The problem at this glutaredoxin site is how to cover nonpolar side chains without stranding the polar groups among them. Leucines, isoleucines and aromatic rings lie beside charged residues and loop backbone, and any hydrogen bond to water that a binder displaces needs replacing.

Target glutaredoxin: MKVEIYGIPENVHKCYGCIEAQKLLKEKGIEYVFYPVLKEAKNDLGFEYDRPRIQELAKRARQRSLAFQYPRIFVDEKLIGGYLQLKQLIGD

Starting nanobody: QVQLQESGGGLVQPGGSLRLSCAASGTFSDIQAQGWYRQAPGKERELVASIFGYTNTKYAESVEGRFTISRDNVKNTLYLQMNSLKPEDTAMYYCRDYLYDSWGQGTQVTVSS

Predicted structure:
Amino acid sequence: MKVEIYGIPENVHKCYGCIEAQKLLKEKGIEYVFYPVLKEAKNDLGFEYDRPRIQELAKRARQRSLAFQYPRIFVDEKLIGGYLQLKQLIGD
Amino acid sequence: QVQLQESGGGLVQPGGSLRLSCAASGTFSDIQAQGWYRQAPGKERELVASIFGYTNTKYAESVEGRFTISRDNVKNTLYLQMNSLKPEDTAMYYCRDYLYDSWGQGTQVTVSS
């Protein structure tokens, strides 16, 4: 199975679902790729948006807006949702 | 694109209070960041306050302790509570959405006797 996570990196902001999804995948020995949608920056916010990546996510999710809850998780190229959907799929 | 509409500006005496609102179209995102900027005549637009996500706020030194930024994520509405207003707070106040890189049209705040 191929797992991809669009999420918030911990060095920018703590995202519970992002952390727990990665933890679950590691516990199950499942490889995954993490795509951060933000990166740390020296500006008023302290970060900047990776807008090309967010736009890619919107295209893959067939969503016109850029408004997402995170993480967004793909399994074998199919969007399954967030942490709860991953847990339902592979958790006990 | 998100549409942003400010309201709540007006004329107020020094020491008074105003509450600004910024109604945003669309749905709240976990990574949404918004802010209030102001521009007085002949000056550059400056950041007043910003909020990221649910509770991560920042303030310009000149307004800290007097202004409070907040957000109603259900209504997708940004607020700026402005207390202890001073003549130097007189400016056009703009709402900004950083995720969509969008600005409102502004609402005027005038602090004068």

The structures, and every verdict on binding, come from computation and not from experiment. Numbering is sequential along each chain, not by an antibody scheme.

Initially, the nanobody's CDR1 lies against target residues 67 to 70, with its Ile31 among target Ile8, Val37, Leu38, Tyr49, Ile54 and Tyr70. CDR2 meets target His13, Leu38 and Phe47, CDR3 reaches target Leu45, Tyr49, Arg51 and Leu66, and the framework touches target Asp44. Each design mutates the best sequence so far, called the parent sequence.

## Design 1: positions 53 and 98

With serine in place of Gly53 and phenylalanine in place of Tyr98, predicted affinity increases. Ser53 brushes target His13, where glycine had no steady contact. Phe98 keeps target Leu45 and a backbone hydrogen bond to target Arg51, but loses target Tyr49. Neither mutation can be credited alone, and both enter the parent sequence.

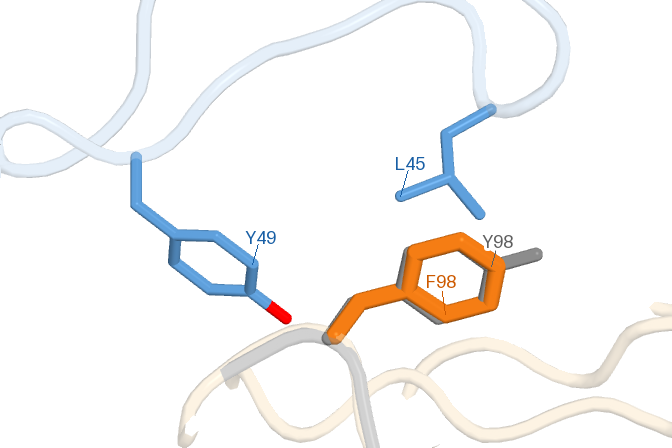
Phenylalanine (orange, new) in place of Tyr98 (gray, old), near target Leu45 and Tyr49 (blue). Each close-up shows one of several predicted models, with close polar atoms joined by dashes; some don't hold up in repeat predictions, and the text doesn't count them.

## Design 2: position 52

Arginine in place of Phe52 underperforms in silico. The CDR2 ring lay against target His13, Leu38 and Phe47. Arginine keeps only Phe47 and adds a hydrogen bond to the target Val12 backbone, apparently poor compensation for putting charge on a largely nonpolar patch.

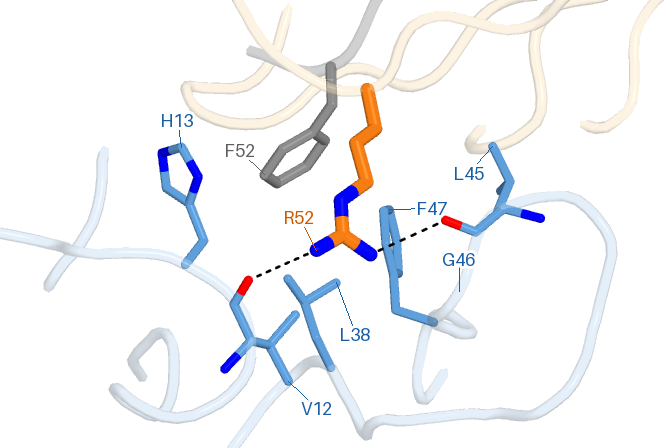
Arginine in place of Phe52, near target Val12, His13, Leu38 and Phe47.

## Design 3: position 27

Serine in place of Thr27 leaves predicted affinity essentially unchanged. Losing the methyl group loosens CDR1's contact with target Ala67, which seems to matter little. Ties like this leave the parent sequence as it is.

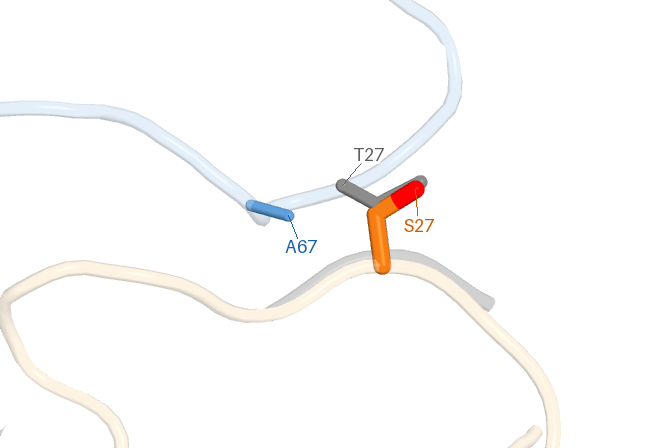
Serine in place of Thr27, beside target Ala67.

## Design 4: positions 30 and 33

Leucine in place of Asp30, with methionine in place of Ala33, is computed to be strongly unfavorable. Asp30 hydrogen-bonded to the backbone of target Phe68 and Tyr70, whereas leucine only grazes that loop. Met33 adds contact with target Phe47. Either the lost bonds or methionine's bulk could be responsible.

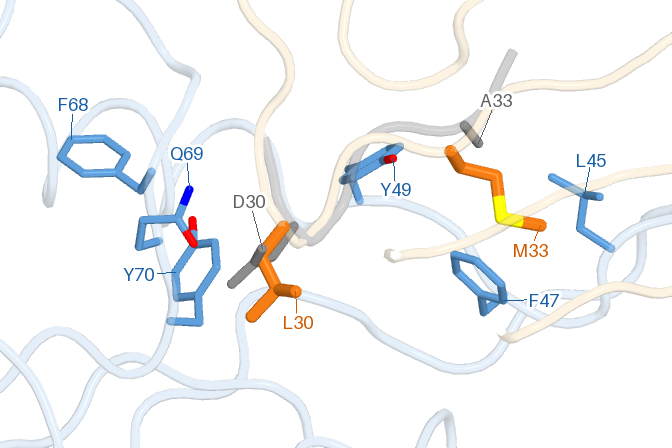
Leucine in place of Asp30 and methionine in place of Ala33, near target Leu45, Phe47, Phe68 and Tyr70.

## Design 5: position 34

Predicted affinity decreases with leucine in place of Gln34. Neither side chain steadily touches the target, so the effect is presumably indirect, perhaps through the seating of CDR1, whose Ile31 loses target Ile54.

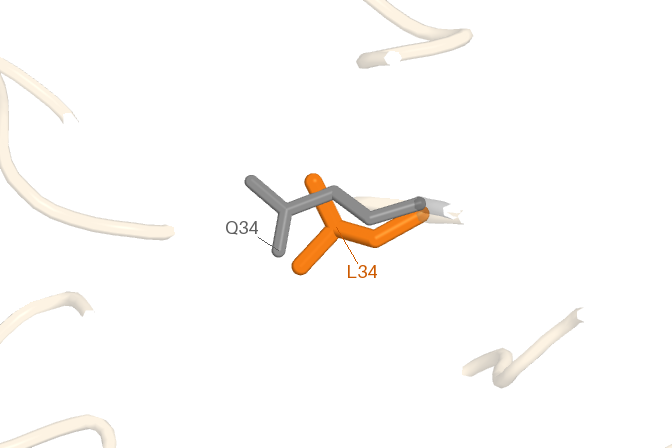
Leucine in place of Gln34, with no target residue close enough to draw.

## Design 6: position 50

Arginine in place of Ser50 is computed to be neutral. It rests on target Leu45 and hydrogen-bonds to its backbone, where serine hardly reached. However, binder Ala33 and Lys58 lose their contacts with that leucine, so this looks like an even trade.

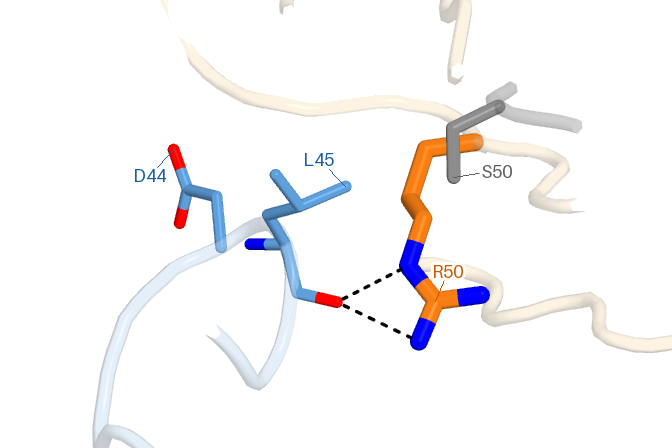
Arginine in place of Ser50, near target Asp44 and Leu45.

## Design 7: position 52

Glycine in place of Phe52 is computed to be unfavorable. All the ring's packing disappears. Binder Tyr54 picks up target Ile8 and His13, and binder Thr55 bonds to the target Leu45 backbone, but these neighbors apparently cannot replace it.

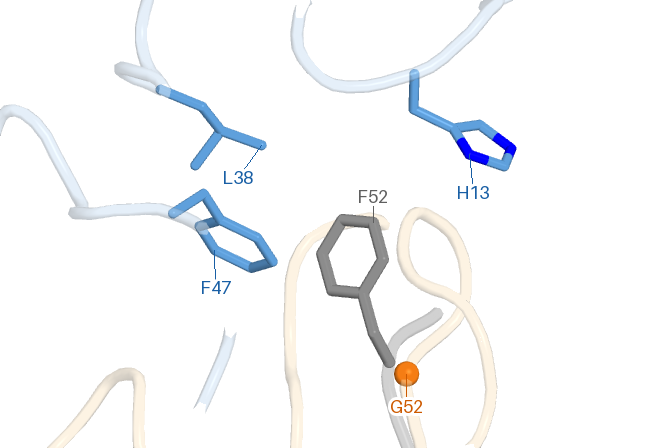
Glycine in place of Phe52, near target His13, Leu38 and Phe47.

## Design 8: positions 30 and 99

With tyrosine in place of Asp30 and threonine in place of Leu99, predicted affinity decreases sharply. Tyr30 touches target Gln69 but makes neither of aspartate's hydrogen bonds. Thr99 gains a hydrogen bond to target Tyr49, though it offers less nonpolar surface. Either mutation could be the costly one.

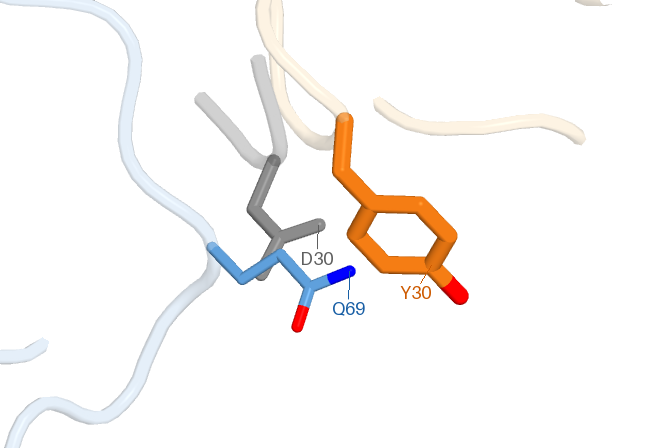
Tyrosine in place of Asp30 near target Gln69, with the old binder laid onto the new pose.

## Design 9: position 31

Phenylalanine in place of Ile31 outperforms the parent sequence in silico and is carried forward. The ring keeps target Ile8 and Tyr70, adds Cys15 and gives up packing with Val37, Leu38, Tyr49 and Ile54, while the backbone bond to Tyr49 survives. Binder Ala33 gains target Phe47 and Tyr49, and binder Leu99 gains target Leu66, suggesting a better overall fit. Asp30 loses its hydrogen bonds, so they are not indispensable.

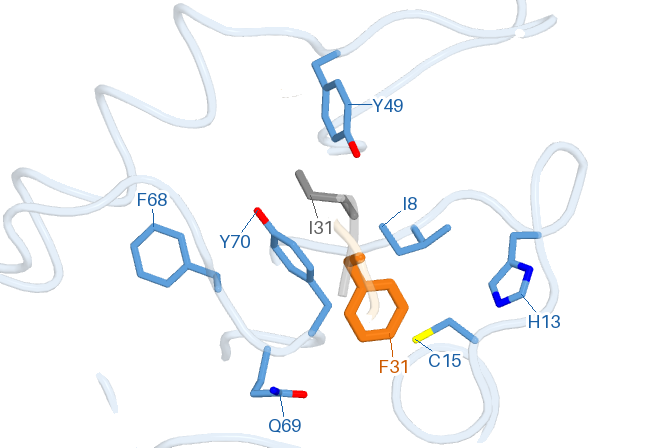
Phenylalanine in place of Ile31, among target Ile8, Cys15, Tyr49 and Tyr70.

## Design 10: positions 56 and 101

Aspartate in place of Asn56 and glutamate in place of Asp101 together leave predicted affinity level. Asp56 hydrogen-bonds to target His13 and Glu101 reaches target Arg51, both firmer contacts than before. Binder Phe98 loses its backbone bond to Arg51, which may cancel the gains.

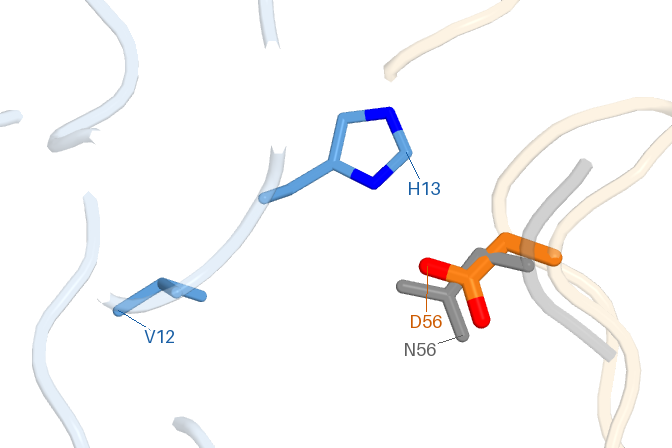
Aspartate in place of Asn56, near target Val12 and His13.

## Design 11: position 28

Isoleucine in place of Phe28 makes no appreciable difference in silico. Neither residue holds a contact with the target, and the swap keeps this CDR1 position hydrophobic.

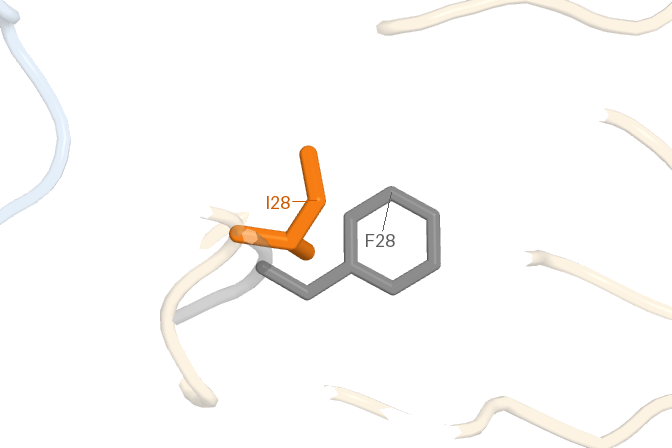
Isoleucine in place of Phe28, with no target residue close enough to draw.

## Design 12: position 98

Tryptophan in place of Phe98 matches the parent sequence in silico. In this background both rings lie against target Leu45 and Tyr49, so the larger one fits but finds no new partner.

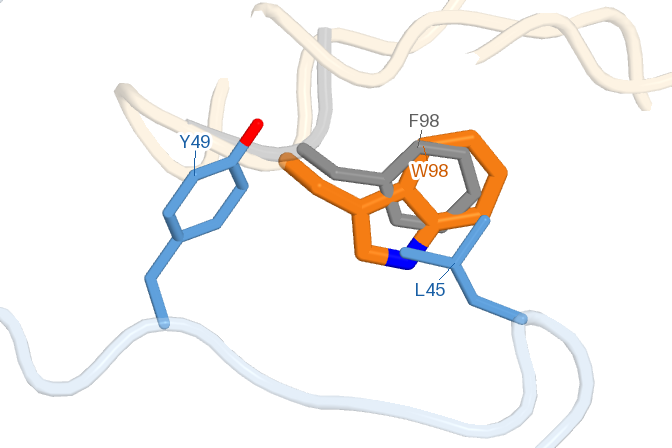
Tryptophan in place of Phe98, beside target Leu45 and Tyr49.

## Design 13: position 52

Valine in place of Phe52 lowers predicted affinity. It still touches target His13 and Phe47 but falls short of Leu38. Like arginine and glycine, it misses that leucine, suggesting that the patch needs both reach and nonpolar surface.

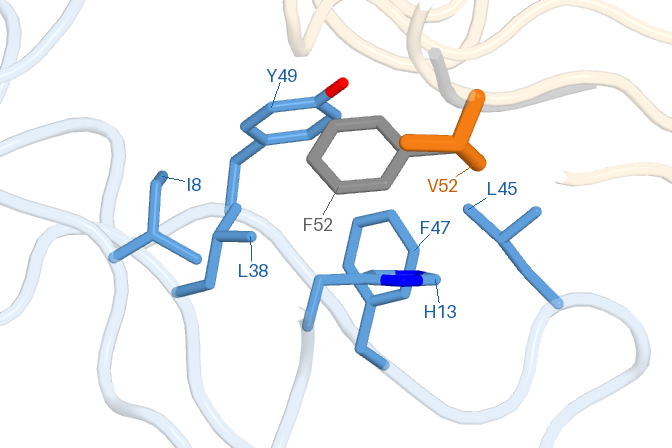
Valine in place of Phe52, near target His13, Leu38 and Phe47.

## Design 14: positions 99 and 101

Tyrosine in place of Leu99, with glutamate in place of Asp101, underperforms in silico. Tyr99 adds target Ile54 and a hydrogen bond to the target Leu66 backbone, and Glu101 forms a salt bridge with target Arg51. Yet binder Phe31 loses target Cys15, and binder Ala33 loses target Phe47 and its Tyr49 packing. The bigger CDR3 residue may be unseating CDR1.

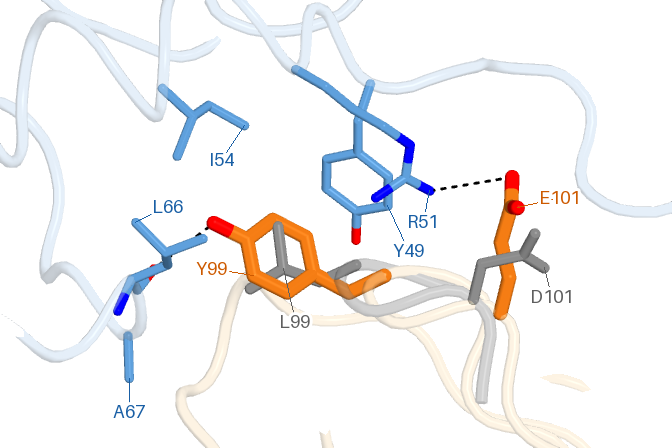
Tyrosine in place of Leu99 and glutamate in place of Asp101, near target Tyr49, Arg51, Ile54 and Leu66.

## Design 15: positions 32 and 99

Lysine in place of Gln32 and arginine in place of Leu99 together underperform by a wide margin in silico. Lys32, like glutamine, makes little contact, while Arg99 trades target Leu66 for Ala67. Binder Ser29 and Phe98 each lose a hydrogen bond. Two added positive charges may sit badly near target Arg51, though their effects cannot be separated.

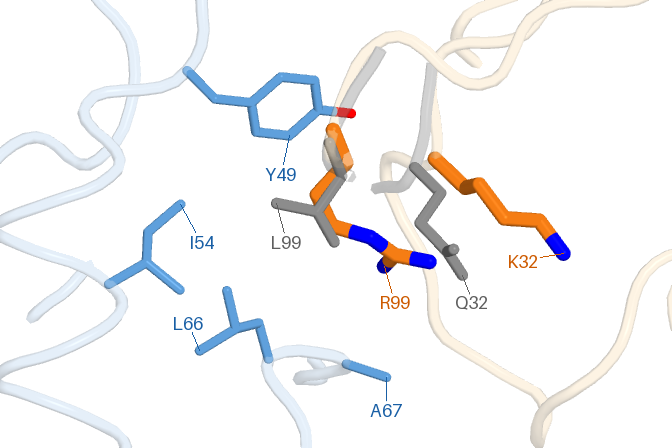
Lysine in place of Gln32 and arginine in place of Leu99, near target Tyr49, Leu66 and Ala67.

## Design 16: positions 29 and 98

Predicted affinity decreases with glycine in place of Ser29 and tyrosine in place of Phe98. Glycine gives up serine's packing on target Ala67 and its hydrogen bond to the target Phe68 backbone, although binder Asp30 recovers its bonds. Tyr98 keeps phenylalanine's contacts, so position 29 is the likelier cause, but this is unproven.

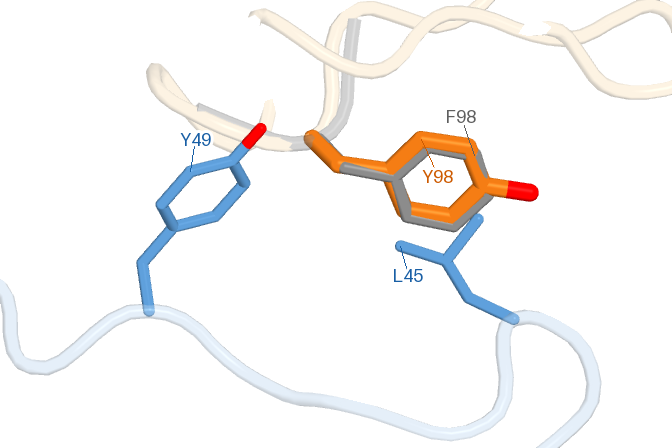
Tyrosine in place of Phe98, beside target Leu45 and Tyr49.

## Design 17: positions 52 and 99

Glycine in place of Phe52, plus phenylalanine in place of Leu99, is computed to be highly unfavorable. Glycine again vacates target Leu38 and Phe47. Phe99 adds target Ile54, but binder Ser29 comes off the target. Gly52 alone cost less in an earlier parent sequence, so Phe99 may add to the penalty.

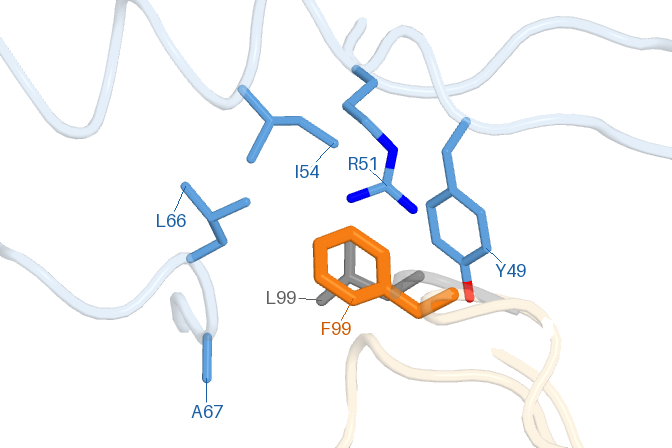
Phenylalanine in place of Leu99, among target Tyr49, Ile54 and Leu66.

## Design 18: position 55

Predicted affinity holds steady with aspartate in place of Thr55. Both residues only skim target His13, so the charge probably stays in water at the edge of CDR2.

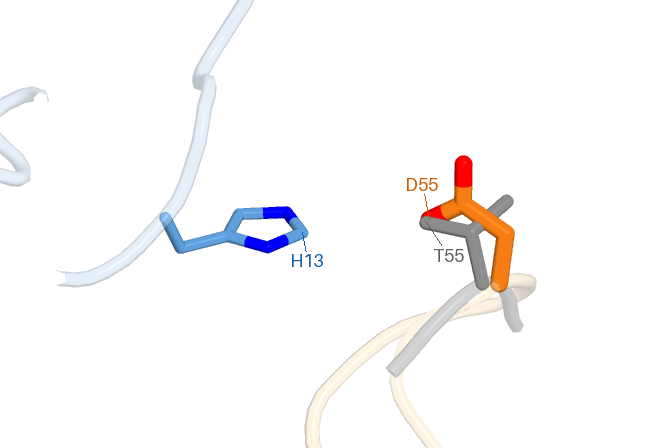
Aspartate in place of Thr55, near target His13.

## Design 19: position 32

Asparagine in place of Gln32 is computed to be favorable and joins the parent sequence. Both amides only graze target Tyr49 and Ala67. Binder Phe31 exchanges target Cys15 for Gln69, and binder Tyr100 lets go of target Leu66. These contacts do not explain the gain.

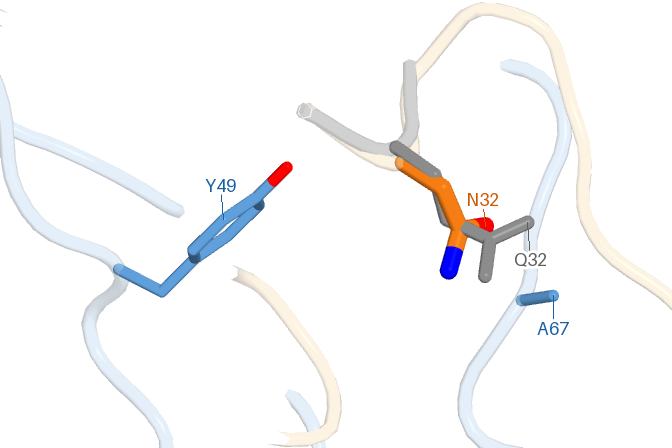
Asparagine in place of Gln32, near target Tyr49 and Ala67.

## What the target wants

Design 19 is the best overall, carrying Phe31, Asn32, Ser53 and Phe98. It far outperforms the starting nanobody in silico, with a confidently predicted interface.

Final nanobody: QVQLQESGGGLVQPGGSLRLSCAASGTFSDFNAQGWYRQAPGKERELVASIFSYTNTKYAESVEGRFTISRDNVKNTLYLQMNSLKPEDTAMYYCRDFLYDSWGQGTQVTVSS

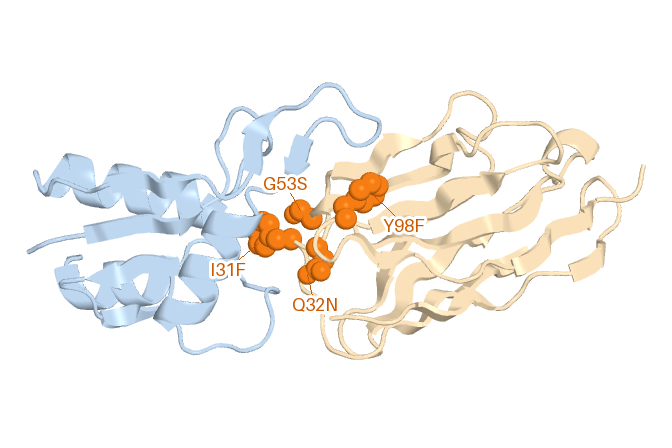
The final complex, with the target pale blue, the binder pale orange and the mutated side chains as orange spheres.

The predictions favor aromatic rings at three binder positions: Phe31 against target Ile8 and Tyr70, Phe52 across target Ile8, His13, Leu38 and Phe47, and phenylalanine or tryptophan at 98 on target Leu45. Binder Ala33 and Leu99 supply compact nonpolar packing around target Tyr49.

The modelled hydrogen bonds mostly involve backbone. Binder residues 31 and 33 bond through theirs to target Tyr49, and 98 and 99 to target Arg51, while binder Ser29 engages the target Phe68 backbone. Binder Tyr37 and Lys58 hold target Asp44, and the shorter amide is preferred at binder position 32.

The predictions argue against small or positively charged residues at binder position 52 and leucine at 34. Replacing Asp30 or Leu99 also fares badly, though only ever in paired mutations. Added polar contacts at the rim bring no predicted gain when existing contacts are lost in exchange.